A nanobody against a DUF1858 domain-containing protein

The nanobody covers a patch of helices and connecting loops on its target, a DUF1858 domain-containing protein. Methionine, leucine and aromatic side chains make much of this surface hydrophobic, with glutamates and lysines set among them. All structures here are models, and every effect on binding is computed from their interfaces, not measured.

Target sequence: MKVTEKTTLKKILNKKNVEEILAKNGVPCLSCPMAQFEIDKLEIGEVCKMYDLDLEKILKELNLPDGRRVKNNG

Starting nanobody: QVQLVETGGGLVQAGGSLRLSCAASGSLVSRYTIGWFRQAPGKEREFVATIFWITGSTYYADSVKGRFTISRDNGKNMVYLQMHSLKPEDTAIYYCAAKKPLRGFSAEDFDYWGQGTQVTVSS

Co-folded model of the target and the binder:
Amino acid sequence: MKVTEKTTLKKILNKKNVEEILAKNGVPCLSCPMAQFEIDKLEIGEVCKMYDLDLEKILKELNLPDGRRVKNNG
Amino acid sequence: QVQLVETGGGLVQAGGSLRLSCAASGSLVSRYTIGWFRQAPGKEREFVATIFWITGSTYYADSVKGRFTISRDNGKNMVYLQMHSLKPEDTAIYYCAAKKPLRGFSAEDFDYWGQGTQVTVSS
Repeated sequence: MKVTEKTTLKKILNKKNVEEILAKNGVPCLSCPMAQFEIDKLEIGEVCKMYDLDLEKILKELNLPDGRRVKNNG
Repeated sequence: QVQLVETGGGLVQAGGSLRLSCAASGSLVSRYTIGWFRQAPGKEREFVATIFWITGSTYYADSVKGRFTISRDNGKNMVYLQMHSLKPEDTAIYYCAAKKPLRGFSAEDFDYWGQGTQVTVSS
């Protein structure tokens, strides 16, 4: 699934390994109890606008295949 | 910048009803979650109710659940607090407040506040 500015936060959370990407880019906690009232309809583009976050960077990172499946031996 | 103006406060007899209004304006105001707080003399400001801008979901403090109803008019950026079965304990200054999405319901989570409107419930 391709993540766009109109993708809801709940759909983004269905992807693997996305919480670290969101946290590193300043997106508020999505697994916290308060988030449950909004994530079904709140779009990533709206969050980035309200919090002045770099939407293009976030979308690029979220659209990497299945997170970063790289070997740890370097 | 968000501006909030409360109206509708006044004096009412116990058991009566009153409707408070919050007119919201400013940049991105439709994206803010609007809530009501109140502060009685000598007490800390306490959460009353909130309505989420995107879903219409509501959340109430236990002390007002079943008696107060929060609602909004999406076309006018208005939020209302309908109060029924008022008690003397509901006497307070009522504040409309706005927060960004994904934050909690503590007063510290709300960035913008109105001036307040006095509600007085007599015995």

Residues are numbered sequentially along each chain, without an antibody numbering scheme. At the start, the binder's CDR1 lies against target M50 through L28, R31 and Y32, and R31 forms a salt bridge with target E46. In CDR2, F52 meets target F37 and E38, W53 meets L42, and I54 meets K41. In CDR3, K100 and P101 rest against target M50, L102 reaches into a hydrophobic cluster, and F105 covers target M34. Each round mutates the parent, meaning the leading design at that point, and is compared with it. Mutations always refer to the binder.

Round 1 introduces F52R+P101V, and the pair is predicted to diminish binding. In the parent, the CDR2 ring of F52 lies against target F37 and E38, while P101 in CDR3 contacts target L42 and M50 and makes a backbone hydrogen bond to Y51. The variant cannot be placed reliably on the target, so its contacts are unknown. Trading an aromatic ring for a charge could be costly, as could releasing the backbone restraint of proline, but the two effects cannot be separated. The parent stays.

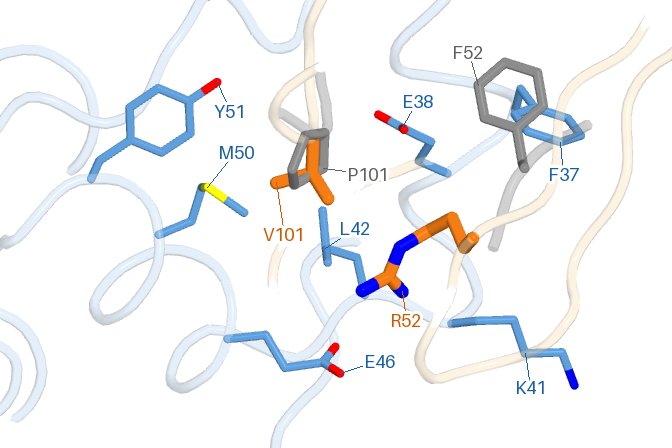
F52R+P101V near target F37, E38, L42, M50 and Y51, with old side chains in gray, new ones in orange and target residues in blue. Each close-up shows one of several predicted models, with close polar atoms joined by dashes; the text counts only contacts that most of the models share.

Round 2 tries E108S, which comes out ahead in the prediction. Neither glutamate nor serine at this CDR3 position keeps a consistent contact with the target. Elsewhere, binder Y59 gains target F37, W53 loses L42, and R31 gives up its packing against E46 and sits near the like-charged K49. These mixed shifts do not explain the gain, which may be an indirect effect of loop shape or overall charge. The design with S108 becomes the parent.

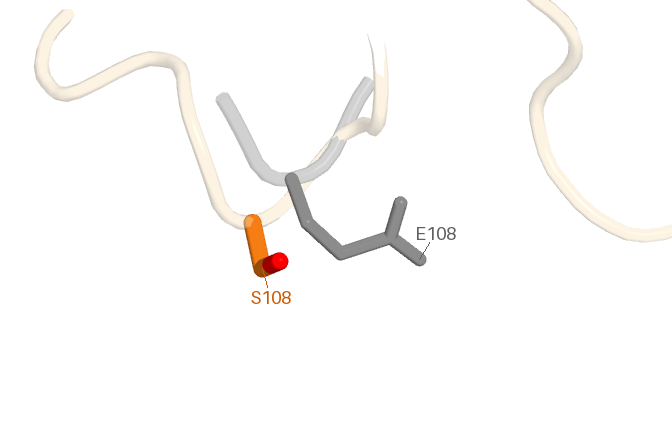
E108S, with no target residue close enough to be drawn.

In round 3, S57G+F105A is predicted to be neutral. Binder S57 in CDR2 only grazes target F37, and glycine loses that light contact. In CDR3, alanine still reaches target M34 as F105 did, and binder Y59 now meets M34 too. A large ring at 105 therefore seems dispensable, perhaps because Y59 can share the covering of the methionine. Neither mutation is carried forward.

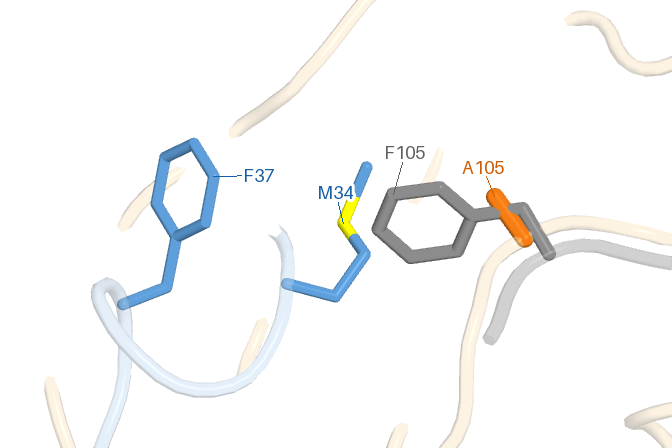
F105A beside target M34 and F37.

Round 4 combines Y32G+F52L+I54V, with a strongly negative predicted effect. All three side chains shrink. In CDR1, glycine hardly reaches target M50, which the tyrosine covered. In CDR2, L52 keeps target E38 but loses F37, and V54 lets go of both E38 and K41. Binder T55 also loses its hydrogen bond to the F37 backbone. Target E38 gains a hydrogen bond from binder T33 and a salt bridge from K99, but these apparently cannot make up for so much lost packing. The set is discarded.

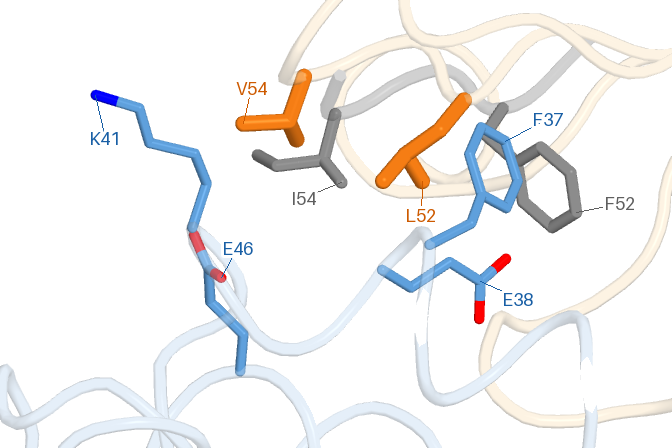
F52L and I54V with target F37, E38, K41 and E46.

Round 5 tests P101Y alone, and the variant is predicted to bind much worse. No dependable arrangement of the complex emerges. The parent's proline fits against target L42 and M50 while its backbone bonds to Y51. Tyrosine is far bulkier and frees the backbone, so it plausibly both crowds this spot and loosens CDR3. Proline is retained.

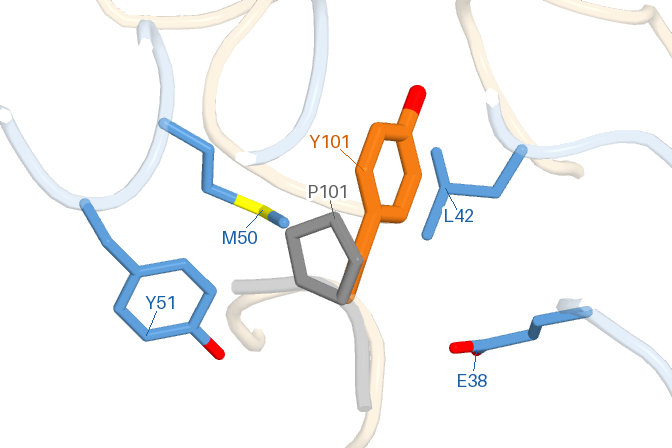
P101Y among target E38, L42, M50 and Y51.

For round 6 the mutations are S57T+Y59H+G104L, and together they come out behind in the prediction. Threonine at 57 skims target F37 much as serine did, while histidine at 59 leaves F37 for M34. In CDR3, L104 contacts target C32, where glycine only brushed M34. CDR1 picks up contacts, including a hydrogen bond from binder S27 to target K49, but binder T55 loses both target K41 and its bond to the F37 backbone. A weaker CDR2 hold around F37 may outweigh the additions, and the parent is unchanged.

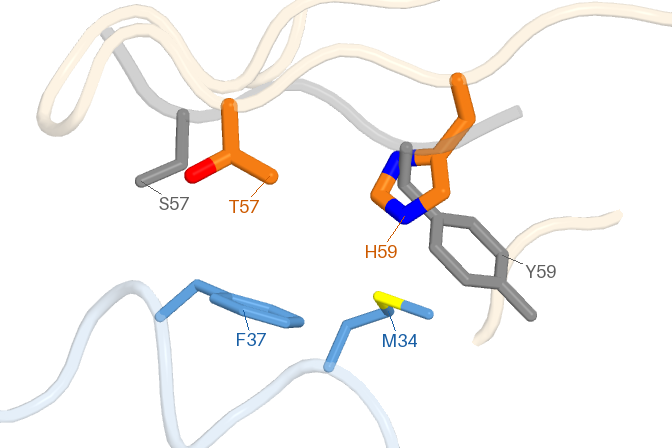
Y59H and S57T next to target M34 and F37.

Round 7 brings I54R+F105T, predicted to boost binding greatly. Isoleucine at 54 lay against target E38 and K41. The longer arginine runs along K41, L42 and E46 and forms salt bridges with E43 and E46. Its chemistry suits the site, offering a hydrocarbon stem for packing and a positive tip for the acidic residues beyond. T105 keeps the contact with target M34, binder Y59 joins it there, and W53 regains target L42. The salt bridges are an attractive explanation, although this round cannot divide the credit between the mutations. Both enter the parent.

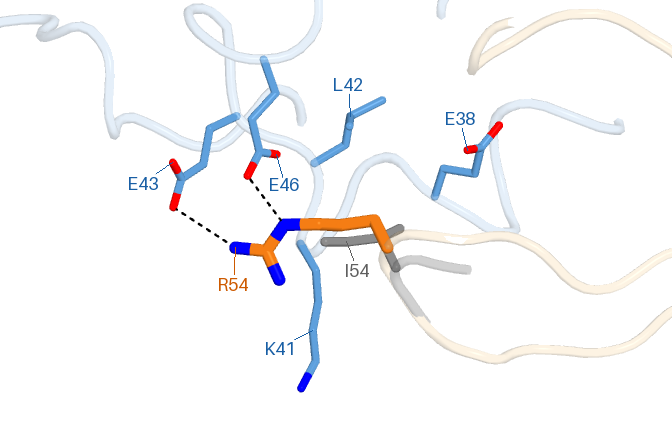
I54R with target E38, K41, L42, E43 and E46.

Round 8 makes R31G+T55S+R103L, and the predicted effect is positive. Glycine at 31 gives up most of the contact with target M50 but removes a positive charge from beside target K49. Serine at 55 preserves threonine's hydrogen bond to the F37 backbone and its contact with K41. Leucine at 103, like the arginine before it, stays at the fringe of target M34 and Y51, and also brushes E38. Binder S57 settles against target F37, whereas L28 loses M50, and R54 loses its bridge to E43 and its packing against E46 while keeping the E46 bridge. Relief of charge repulsion may contribute, but no mutation is isolated. All three are carried forward.

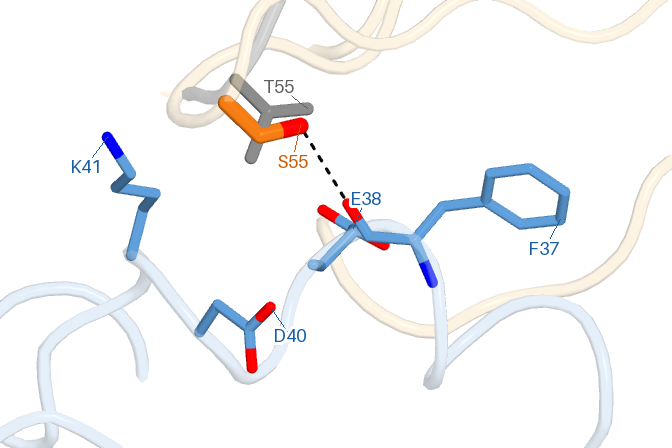
T55S beside target F37, E38, D40 and K41.

In round 9, Y32F+Y59T+L102F is predicted to be highly deleterious. Modelling gives no trustworthy binding position for this variant. In the parent, Y32 covers target M50, Y59 spans M34 and F37, and L102 nestles among L9, P28, L30, A35, L42 and V47, with a backbone hydrogen bond to E38. Phenylalanine may be the wrong shape for that pocket, but the loss of the Y59 ring or the Y32 hydroxyl could also matter. The parent stands.

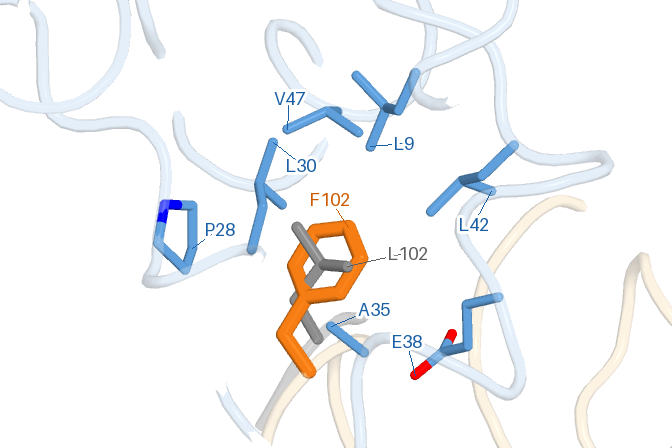
L102F among target L9, P28, L30, A35, E38, L42 and V47.

Round 10 pairs F52Y+L102V and comes out far behind in the prediction. Tyrosine at 52 retains target F37 and E38. Valine at 102 keeps the backbone bond and target P28 and L30, but no longer reaches L9, A35, L42 or V47. Binder S57 and T105 also lose their contacts with target F37 and M34, respectively. An underfilled pocket is the likeliest reading, though a cost from the added hydroxyl at 52 cannot be excluded. Neither mutation is kept.

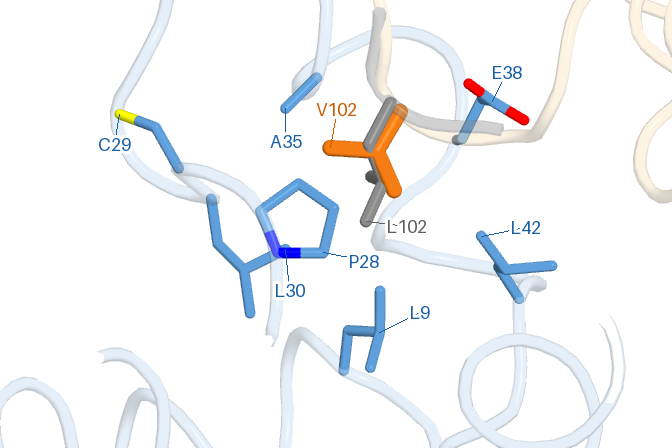
L102V with target L9, P28, C29, L30, A35, E38 and L42.

Round 11 makes the single mutation Y32I, which is predicted to diminish binding. Isoleucine only grazes target M50, and binder K100 loses its contact with that residue as well. Aromatic faces pair well with methionine, and a shorter, branched side chain probably covers it less effectively despite being hydrophobic. Tyrosine remains.

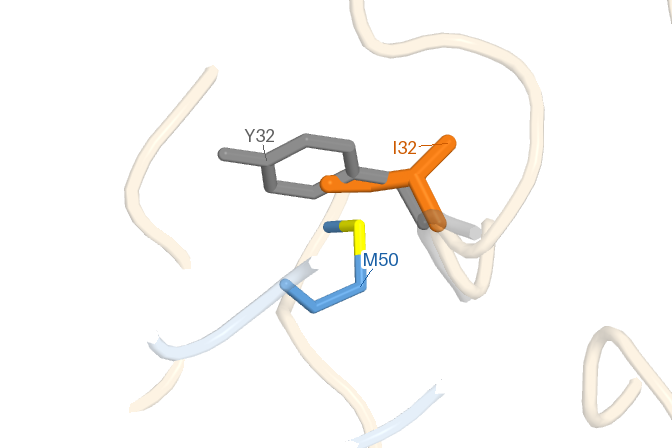
Y32I beside target M50.

With Y32E+F52S+Y59H in round 12, the nanobody is predicted to bind far worse. Its placement is too uncertain for contacts to be read. The parent uses these three rings to cover target M50, F37 and M34, and replacing them with charged or more polar side chains probably strips away much of the hydrophobic fit. The individual costs are unknown, and the variant is set aside.

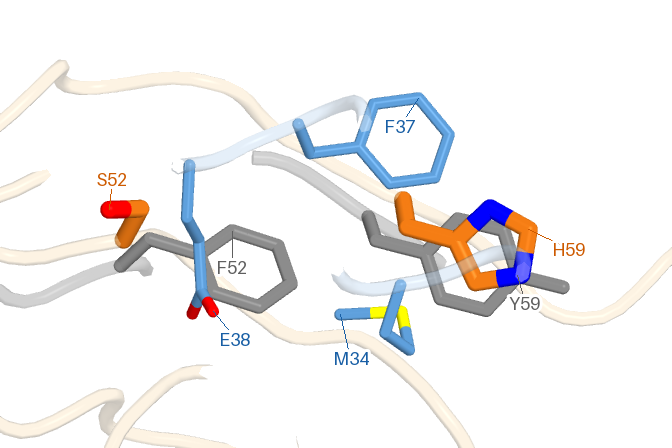
Y59H and F52S near target M34, F37 and E38.

Round 13 examines R54N, and the predicted effect is sharply negative. Asparagine still contacts target K41, but it loses L42 and offers E46 a neutral hydrogen bond in place of the salt bridge. Nearby, binder W53 loses target L42 and E46, and S57 loses F37. This single mutation shows that arginine matters in the model, probably through both reach and charge, since the shorter, uncharged isoleucine also appears only in designs that trail this parent. R54 stays.

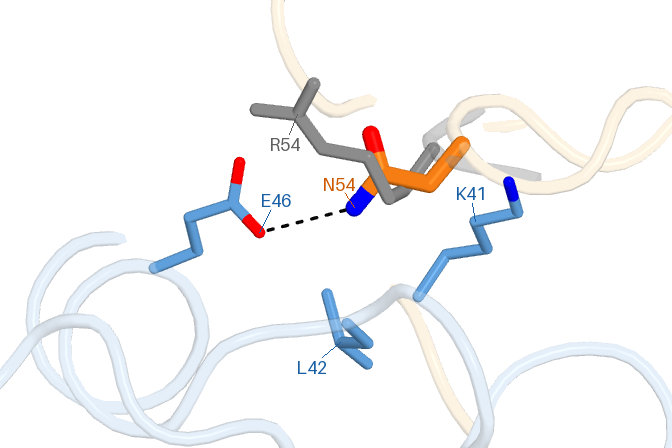
R54N with target K41, L42 and E46.

Round 14 applies G31S+S55D+S108E, a combination predicted to be very deleterious. Serine at 31 makes fuller contact with target M50, binder L28 gains K49 and M50, and R54 recovers its bridge to E43. Aspartate at 55 stays against target K41 but loses the hydrogen bond to the F37 backbone, as might be expected when a hydroxyl donor becomes a carboxylate. E108 again has no consistent target contact and undoes the favorable mutation of round 2. Either acidic substitution could account for part of the loss, and the set is dropped.

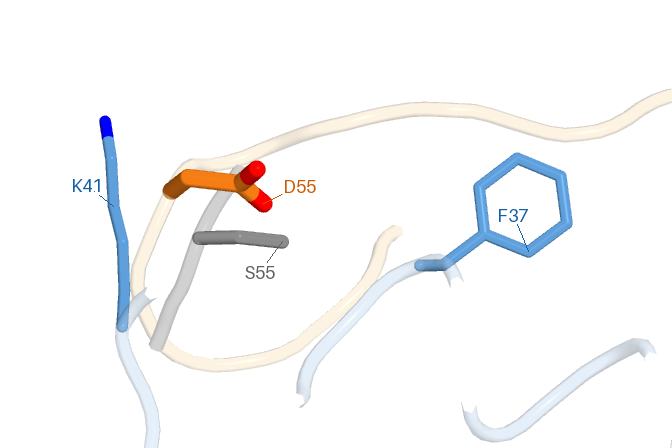
S55D next to target F37 and K41.

In round 15, G31K comes out behind in the prediction. Lysine lies against target M50, which glycine scarcely reached, and binder R54 gains packing against E46 and a salt bridge with E43. The added contacts do not explain the decline. One possibility is that a positive charge is unwelcome near target K49, consistent with the earlier position of R31, although no such close approach is seen for the lysine. Glycine is kept.

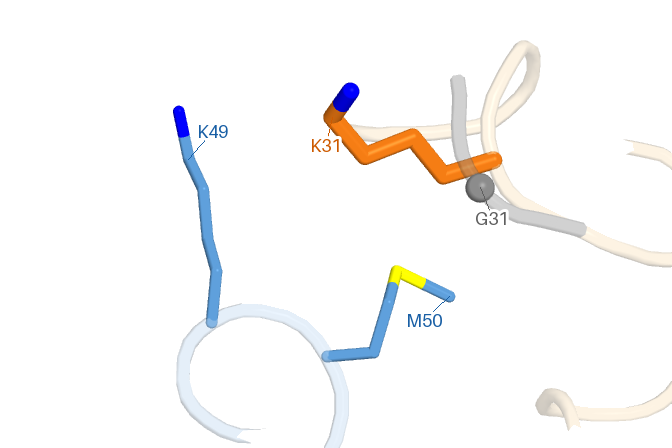
G31K near target K49 and M50.

Round 16 tries Y32W+F52T+T58W, which is predicted to diminish binding substantially. Tryptophan at 32 still covers target M50. Threonine at 52 loses target F37 and only skims E38, while W58 in CDR2 fails to keep even the light contact that threonine had with F37. Binder W53 loses target L42 and E46, although R54 gains contacts with E43 and E46, and P101 with Y51. Removal of the ring at 52 is a plausible cause, but it is not isolated. The parent carries on.

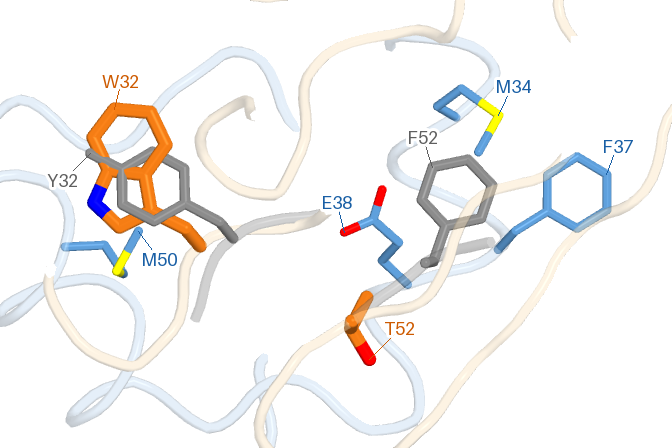
F52T and Y32W with target M34, F37, E38 and M50.

Round 17 introduces Y32L+K100L, and this variant is predicted to bind worse. Leucine at 32 contacts target M50 as tyrosine did, and leucine at 100 retains the lysine's contacts with M50 and Y51. The one evident loss is between binder S57 and target F37. The contacts say little about the cause, though leucine may fit M50 less well than an aromatic ring does. Both mutations are left out.

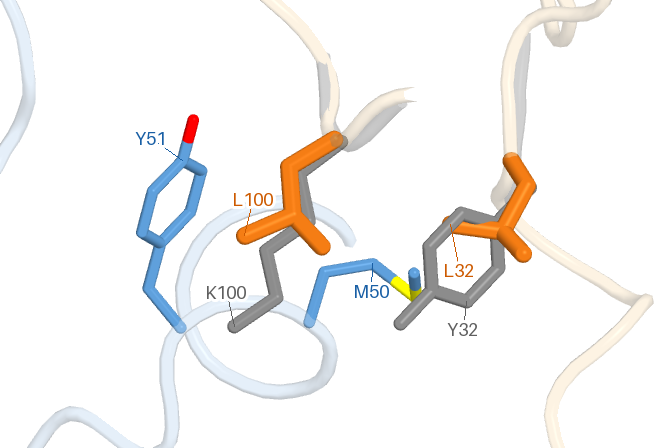
K100L and Y32L beside target M50 and Y51.

The best design overall is the one from round 8, carrying R31G+I54R+T55S+R103L+F105T+E108S. It is predicted to bind far better than the starting nanobody, and its interface is modelled with confidence.

Final nanobody: QVQLVETGGGLVQAGGSLRLSCAASGSLVSGYTIGWFRQAPGKEREFVATIFWRSGSTYYADSVKGRFTISRDNGKNMVYLQMHSLKPEDTAIYYCAAKKPLLGTSASDFDYWGQGTQVTVSS

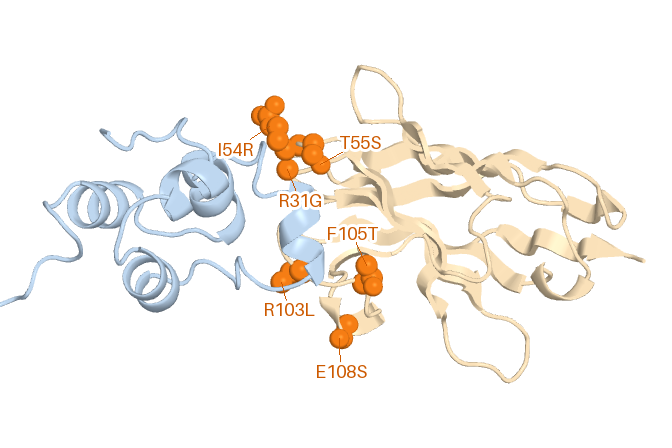
The final complex, with the target in pale blue, the binder in pale orange and side chains that differ from the start as orange spheres.

For this target, the predictions favor a closely fitted hydrophobic interface supported by a well-placed positive charge. Single mutations give the clearest evidence: arginine at binder 54 to run along target K41 and L42 and pair with E46, proline at 101 against L42 and M50, and tyrosine at 32 over M50. They also favor glycine over lysine at 31 and serine over glutamate at 108, for reasons the contacts leave open.

Combined mutations suggest, less firmly, keeping leucine at binder 102 in the pocket around target L9, P28 and L30, rings at 52 and 59 against F37, and a small hydroxyl side chain at 55 to bond with the F37 backbone. Position 105 appears to manage with a small residue against M34. The predictions argue against bulk at 101, a short neutral residue at 54 and a long positive one at 31, and they urge caution about resizing L102, shrinking the aromatic residues or placing an acid at 55.